Designing an antibody Fv against a putative Xanthomonadaceae nuclease

The starting design was an antibody Fv, with a heavy chain (HC) and a light chain (LC), set against a largely helical face of a putative flap endonuclease-1-like 5' DNA nuclease from Xanthomonadaceae.

Target sequence: MPFATHERERLLAAHGVGPTVIARLEQIGYHTFADLAQATPADINAQIAAMLGTTCWRNSPQARTAIANAIAVAQAQSPNTSSKKSSIIR

Starting design: VH: EVQLVQSGAEVKKPGASVKVSCKASGYTKGSNMQHWVRQAPGQGLEWIGYINRVNGRPTYRRKFQGRVTMTADTSTSTVYMELSSLRSEDTAVYYCARTYIIDDGDIEVYWGQGTLVTVSS VL: DVQVTQSPSSLSASVGDRVTITCRSSQSVDDFFDGNFASWYLHKPGKAPQLLIYESSKLHSGVPDRFSGSGSGTDFTLTISSLQPEDFATYYCQQTDFLLYTFGQGTKVEIK

The two are predicted to dock like this:
């Protein structure tokens, strides 16, 4: 399931985040900013590396930067990431 | 040690559904994705899809879209794959599998023992 | 879309033979890494697939060193330097950008 069009457009505007990065996020099960905002870069990069069966993704500075930027975009747009005391519904 | 234990063999008629379970035991850190692969007699390995067991969201190969449903029960560490509108071509051994990347960069792949599903009149 | 083709589809060999299996993609994937890698699996009826090689050339833990992998771009090779009785099986390749579990059509290695 893909990100909504407006979410995809904002992701594509982030440095280092292109169609391949977005496809990898969707392939491991991220398709809303609410979900993505709760992730850590290390966990996402480990999941992508496991999915692809290589260590190249996890070891790439480019991949680390792209995933960190994607998460930052999602956090900036999510109301839950701006709250000190909000409960997160899972 | 990680083990993936699948439910037992099933015999079904055309048009029925089958639900195969895959229970993880042992320590399974860091893996969110549970894959399903099948092999029909005389055929190669065929990927069906996967489920992210934490958020419950599946991704299906296009061929299976509309006939497959994957679900996860985190309380029992069990995932399920249900295939509906069964045909004789769905006769196969169905496997669940998980992959980890461990800290030193090696890969571990764990497979279930397989579940034979036979679809016959 | 992208096709992964193994060659040969089957072969007959004797214990001690050197066996070579090739894997070819119909196109290279444009990844921001050199993401054109292959993994190789061994599969015997009634058993789960066994990972042999990942990242084109890395030997998976516990796999005998008579197995080796090579290649880049769209062309990859699995070699068995001296075939053993337990090596009669079907071998599958998978190119990285098709997910680890998306396999080629297989190569059956039979005893002569």

All structures were predicted, and the binding outcomes were computed from them rather than measured. Numbering runs sequentially along each chain, and residues without HC or LC belong to the target.

HC CDR2 hydrogen-bonded to the target backbone from Gln27 to Gly29, while HC Arg57 reached His31 and Asp35. HC Asn32 met Gln47, and HC CDR3 lay over Ala49, Ala50, Gly53 and Thr54. LC Phe33 rested against Trp57, LC Phe37 covered Thr54 and Cys56, LC Glu55 hydrogen-bonded to Thr55, and LC Asp31 paired with Arg24.

1. HC arginine 57 to phenylalanine, with LC phenylalanine 37 to glutamine, gave a poorer predicted binder. Phenylalanine could not reproduce the arginine's salt bridge to Asp35, and glutamine offered no ring to Thr54 and Cys56. The variant could not be placed reliably on the target, so either mutation might have been responsible. The start remained the working design.

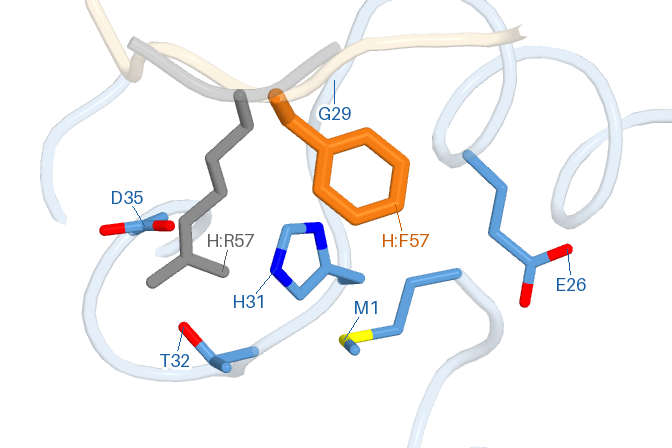
HC arginine 57 to phenylalanine, overlaid on the earlier pose near His31 and Asp35, with the old side chain gray, the new one orange and target residues blue. The close-ups each come from a single predicted structure, whose polar contacts are dashed; a bond that most other predictions lack is treated as absent in the text.

2. HC asparagine 32 to tyrosine and HC valine 54 to lysine made a better predicted binder, which became the working design. HC Tyr32 traded a hydrogen bond to Gln47 for broader packing across Ala46, Gln47 and Ala50. Where valine had made no lasting contact, the longer HC Lys54 reached Gln47 and formed a salt bridge with Asp43. Either gain could have contributed.

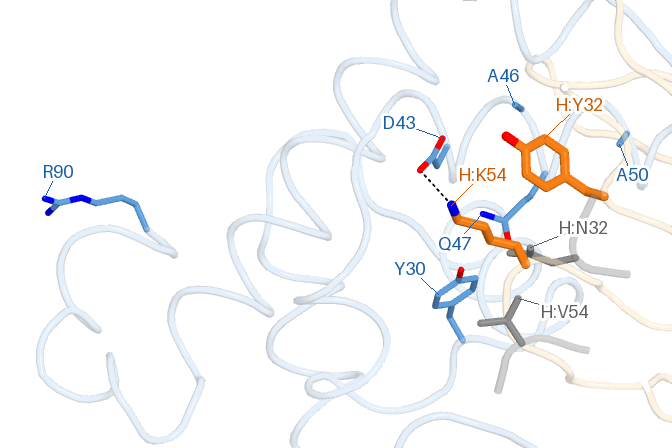
HC asparagine 32 to tyrosine and HC valine 54 to lysine, with Asp43, Ala46, Gln47 and Ala50.

3. With HC isoleucine 101 to leucine, predicted binding was essentially unchanged. Leucine stayed against Ala49 but left Ala50, suggesting that the exact branching of this side chain mattered little. The mutation was not kept.

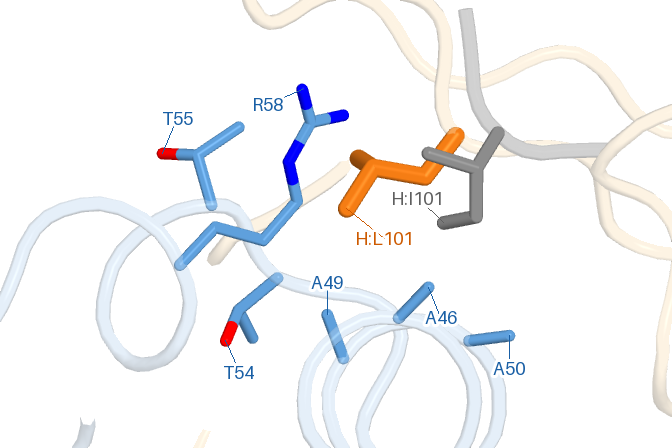
HC isoleucine 101 to leucine beside Ala49, Ala50 and Arg58.

4. Changing HC arginine 57 to valine yielded a comparable predicted binder, and the working design stood. Valine still touched Gly29 but lost both the hydrogen bond to its backbone and the salt bridge to Asp35. Those polar contacts apparently added little, perhaps because water competes well for such groups.

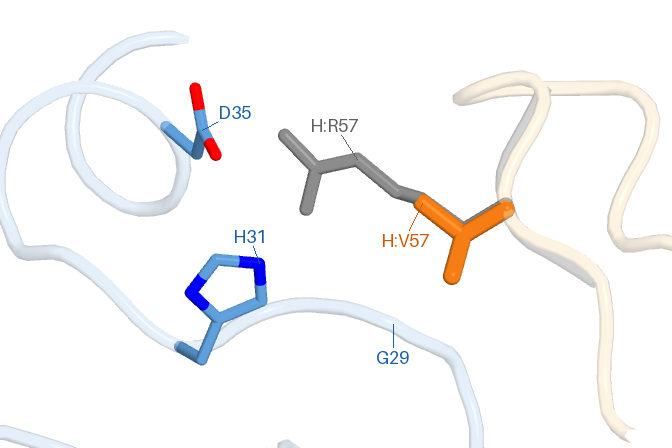
HC arginine 57 to valine near Gly29, His31 and Asp35.

5. The variant carrying HC asparagine 55 to lysine was a poorer predicted binder and was dropped. Lysine gained a salt bridge to Asp35 but gave up a hydrogen bond to the Ile28 backbone. HC Tyr32 also left Ala46, and HC Lys54 left Gln47. The new charge pair evidently did not repay the disturbed fit.

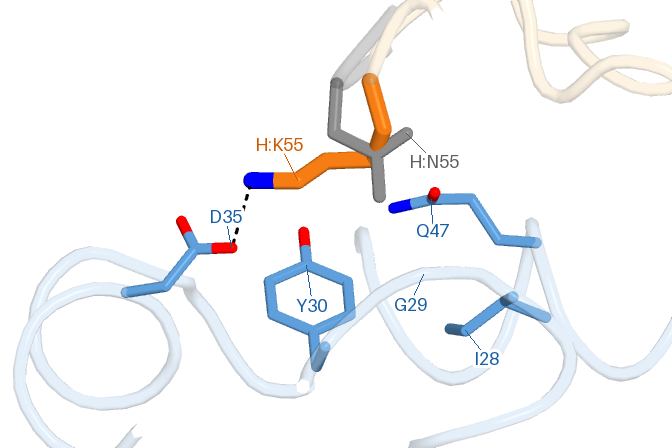
HC asparagine 55 to lysine among Ile28, Gly29, Tyr30 and Asp35.

6. Pairing HC methionine 33 to valine with LC phenylalanine 37 to tryptophan produced a poorer predicted binder, which was discarded. Methionine had spanned Ile28, Gln47, Ala50 and Met51, and phenylalanine had covered Thr54 and Cys56. No trustworthy pose emerged, so lost reach at one site and crowding at the other remained only possibilities.

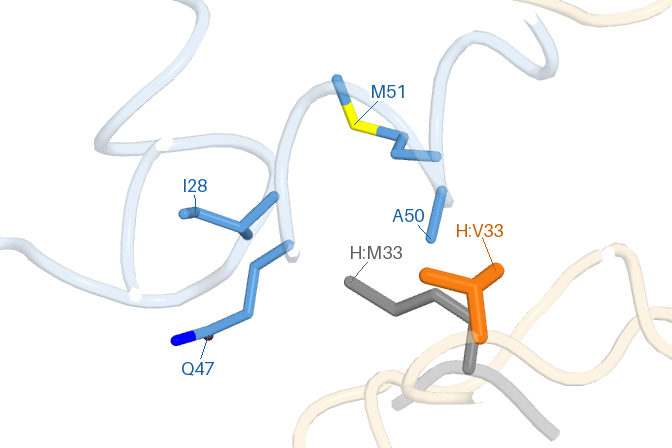
HC methionine 33 to valine, with Ile28, Gln47, Ala50 and Met51.

7. HC aspartate 106 to asparagine made neither a better nor a poorer predicted binder. Aspartate had only grazed Thr55, and asparagine found no regular partner, so this peripheral charge seemed unimportant. The working design kept aspartate.

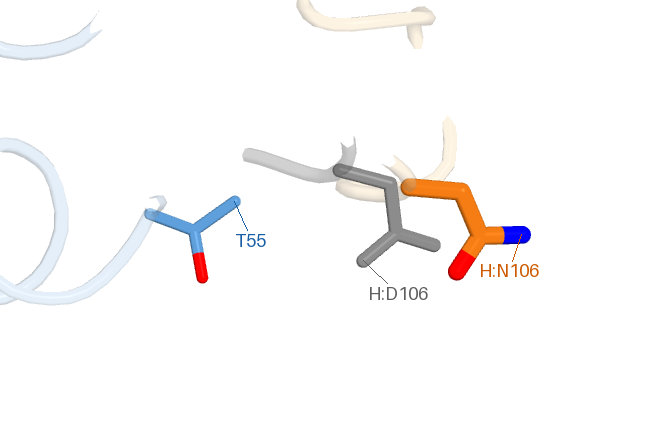
HC aspartate 106 to asparagine near Thr55.

8. Together, HC isoleucine 101 to glutamine and LC phenylalanine 33 to leucine left predicted binding about level, and neither was adopted. HC Gln101 lay against Arg58 instead of Ala49 and Ala50. LC Leu33 held Trp57 but lost Val21, Gln62 and Ala63. The contacts did not explain why so much packing could be spared.

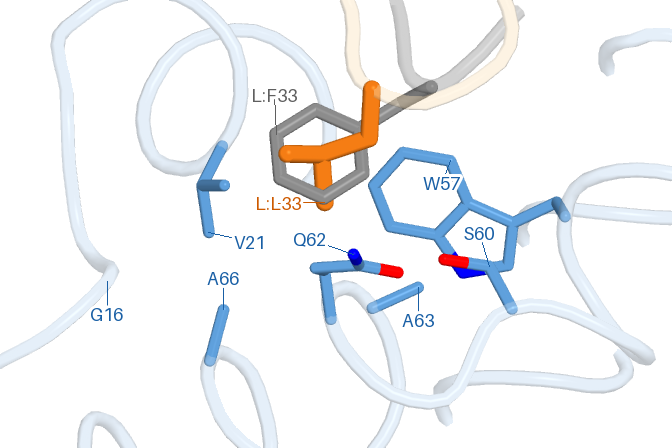
LC phenylalanine 33 to leucine among Val21, Trp57, Gln62 and Ala63.

9. After HC isoleucine 101 to glycine, the variant was a similar predicted binder and was set aside. Removing the side chain erased its packing against Ala49 and Ala50, which suggested that hydrophobic bulk here contributed little.

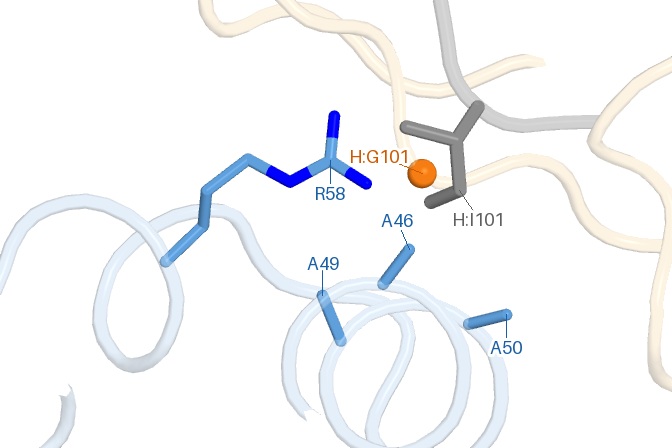
HC isoleucine 101 to glycine beside Ala46, Ala49, Ala50 and Arg58.

10. HC isoleucine 101 to tyrosine plus LC glutamate 55 to leucine resulted in a poorer predicted binder, so the working design stayed. Tyrosine packed more widely and hydrogen-bonded to the backbone of Ala49, Ala50 and Thr54. Leucine, however, could not keep glutamate's hydrogen bonds to the side chain and backbone of Thr55, and LC Phe37 slipped off Cys56. These losses plausibly outweighed the gains, although neither mutation was tested alone.

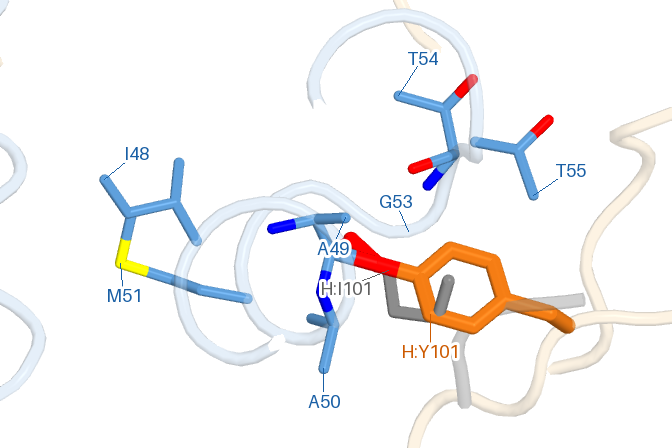
HC isoleucine 101 to tyrosine near Ala49, Ala50 and Thr54, with the old binder overlaid on the new pose.

11. LC phenylalanine 98 to asparagine gave a far better predicted binder and a new working design. The ring had lacked a stable target contact, whereas the small amide hydrogen-bonded to Gln27. The pose also shifted: the HC Gly30 backbone bonded to Gln47, HC Tyr32 reached Ile28, and HC Lys54 now paired with Asp35. The benefit probably reflected this reseating as well as the new bond.

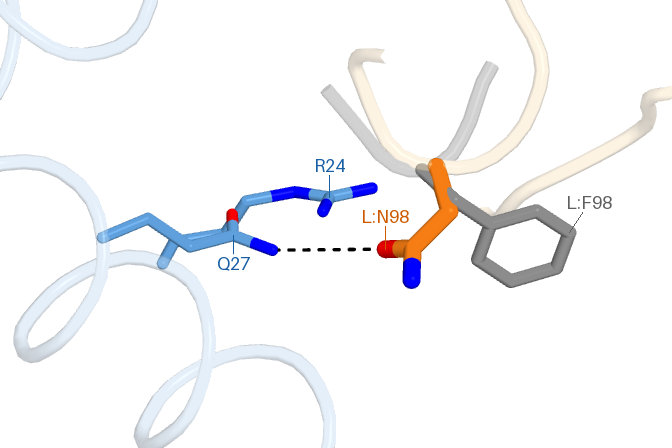
LC phenylalanine 98 to asparagine, with Arg24 and Gln27.

12. Combining HC methionine 33 to isoleucine with HC isoleucine 107 to glycine made a far poorer predicted binder, which was abandoned. HC Ile33 kept Met51 but exchanged Ile28 for Ala50, and glycine gave up the packing along Gly53, Thr54 and Thr55. The binder moved, breaking the bond from HC Gly30 to Gln47. Uncovering the target loop was a plausible cause, though not an isolated one.

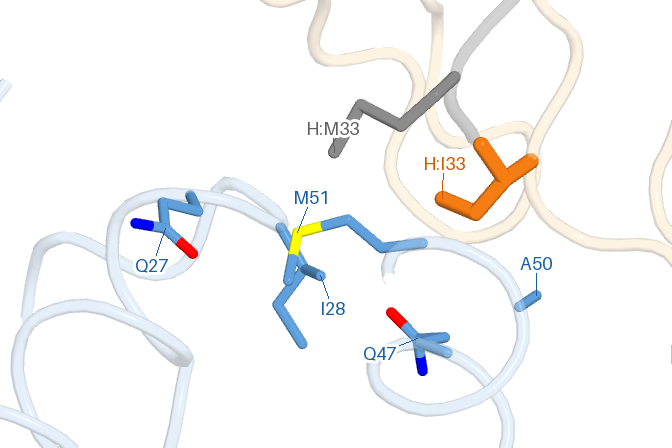
HC methionine 33 to isoleucine among Ile28, Ala50 and Met51.

13. The variant with HC glycine 30 to threonine and LC phenylalanine 32 to isoleucine was a much poorer predicted binder and was not retained. Neither residue at LC 32 engaged the target steadily. HC Thr30 lost the backbone bond to Gln47, and LC Leu99 came away from Gln27 and Met51. Glycine may have allowed a loop shape that threonine resisted, but an indirect LC effect remained possible.

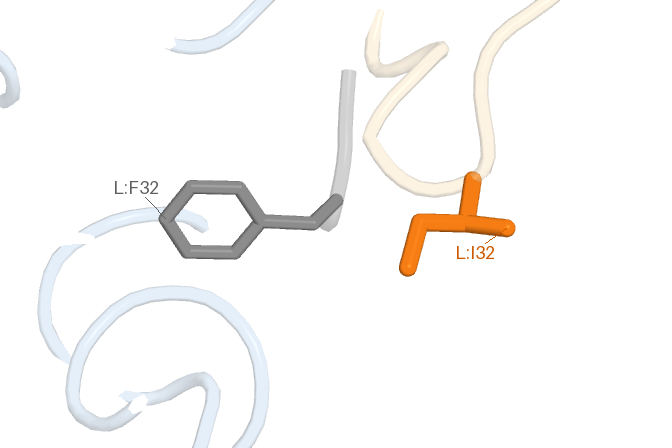
LC phenylalanine 32 to isoleucine, with the old binder overlaid on the new pose and no target residue near enough to draw.

14. HC lysine 54 to asparagine, alongside HC glycine 105 to lysine, led to a poorer predicted binder, and both were dropped. In an altered pose, HC Asn54 touched Gln47, forfeiting lysine's contacts with Gly29, Tyr30 and Asp35. HC 105 only brushed the target before and after, making the loss of HC Lys54 the likelier explanation.

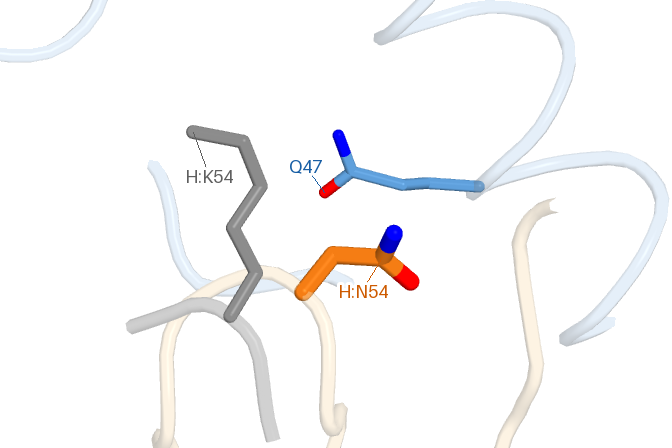
HC lysine 54 to asparagine near Gln47, with the old binder overlaid on the new pose.

15. With HC tyrosine 32 to valine and HC isoleucine 101 to serine, the variant was a better predicted binder and became the working design. Valine preserved packing against Ile28 and Gln47, although the backbone bonds from HC 30 and HC 32 to Gln47 disappeared. Serine kept isoleucine's neighbors, added Ala46, and hydrogen-bonded to Arg58 through both side chain and backbone. The HC Ile102 backbone joined in. This polar network around Arg58 could explain the gain, but valine may have shared in it.

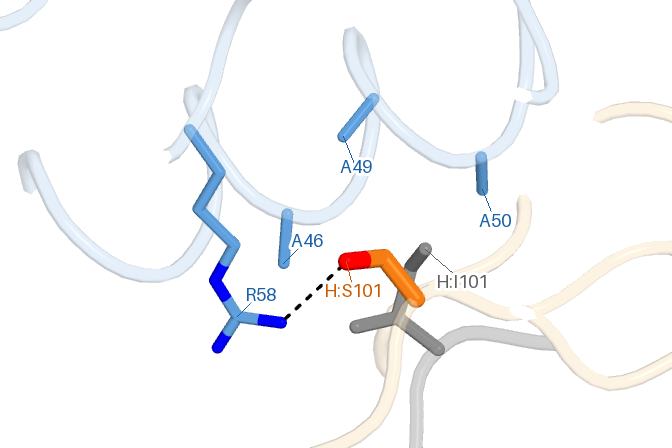
HC isoleucine 101 to serine, with Ala46, Ala49, Ala50 and Arg58.

16. HC methionine 33 to valine and HC arginine 57 to tyrosine gave a roughly equal predicted binder, leaving the working design in place. HC Val33 kept Met51 and added packing and a backbone bond with Gln47. HC Tyr57 lay against Gly29 and His31, whereas arginine had merely skimmed Met1. Losses elsewhere, including the bond from HC Asn52 to the Gln27 backbone, may have cancelled these gains.

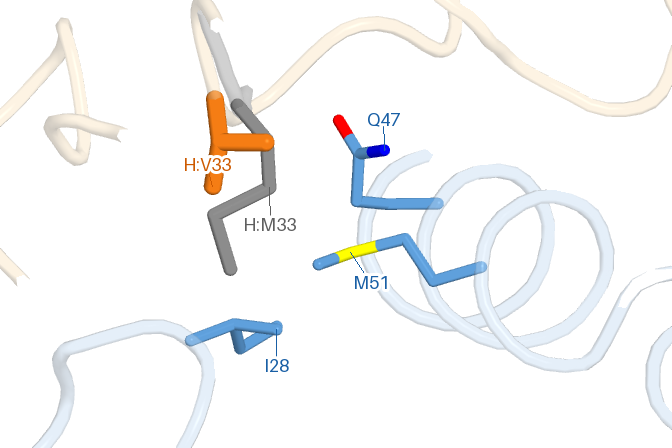
HC methionine 33 to valine near Ile28, Gln47 and Met51, with the old binder overlaid on the new pose.

17. Joining HC glycine 30 to threonine with HC lysine 54 to phenylalanine produced a far poorer predicted binder, which was not kept. Threonine lost glycine's light touch on Ala46, Gln47 and Ala50. Phenylalanine, unable to form the salt bridge to Asp35, sat against Gln47 instead of Gly29 and Tyr30. The binder shifted, and HC Asn55 lost Gly29 and His31. Both mutations could have done harm.

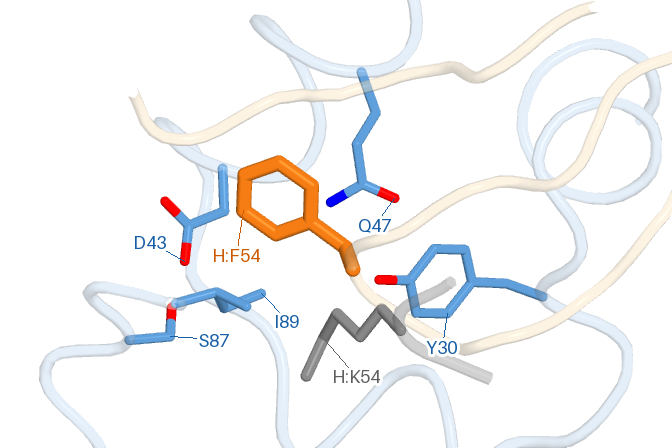
HC lysine 54 to phenylalanine near Tyr30, Asp43 and Gln47, with the old binder overlaid on the new pose.

The best design was variant 15, a far better predicted binder than the start, with a confidently modelled interface. Its net mutations were HC asparagine 32 to valine, HC valine 54 to lysine, HC isoleucine 101 to serine and LC phenylalanine 98 to asparagine.

Final design: VH: EVQLVQSGAEVKKPGASVKVSCKASGYTKGSVMQHWVRQAPGQGLEWIGYINRKNGRPTYRRKFQGRVTMTADTSTSTVYMELSSLRSEDTAVYYCARTYSIDDGDIEVYWGQGTLVTVSS VL: DVQVTQSPSSLSASVGDRVTITCRSSQSVDDFFDGNFASWYLHKPGKAPQLLIYESSKLHSGVPDRFSGSGSGTDFTLTISSLQPEDFATYYCQQTDNLLYTFGQGTKVEIK

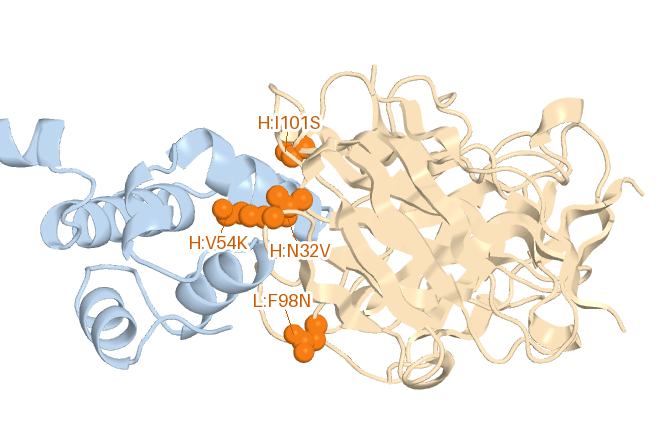
The final complex, with the target pale blue, the binder pale orange and side chains that differ from the start as orange spheres.

Against this target, the predictions favored well-placed polar groups around modest hydrophobic packing. The clearest preference was for asparagine over phenylalanine at LC 98, although its bond to Gln27 was not among the final contacts. Paired mutations supported a long, positive side chain at HC 54 near Asp35 and a small hydroxyl-bearing one at HC 101 beside Arg58. Nonpolar side chains at HC 32 and HC 33 covered Ile28, Gln47 and Met51, while HC Ile107, LC Phe37 and the hydrogen-bonding LC Glu55 held the stretch from Gly53 to Cys56.

HC 57, HC 101, HC 106 and LC 33 tolerated some substitution. The predictions disfavored lysine in place of HC Asn55 and, on the weaker evidence of paired mutations, replacing HC Gly30, HC Lys54, HC Ile107, LC Phe37 or LC Glu55. They did not reliably reward an extra salt bridge or a larger ring, whose value seemed to depend on how the rest of the interface settled.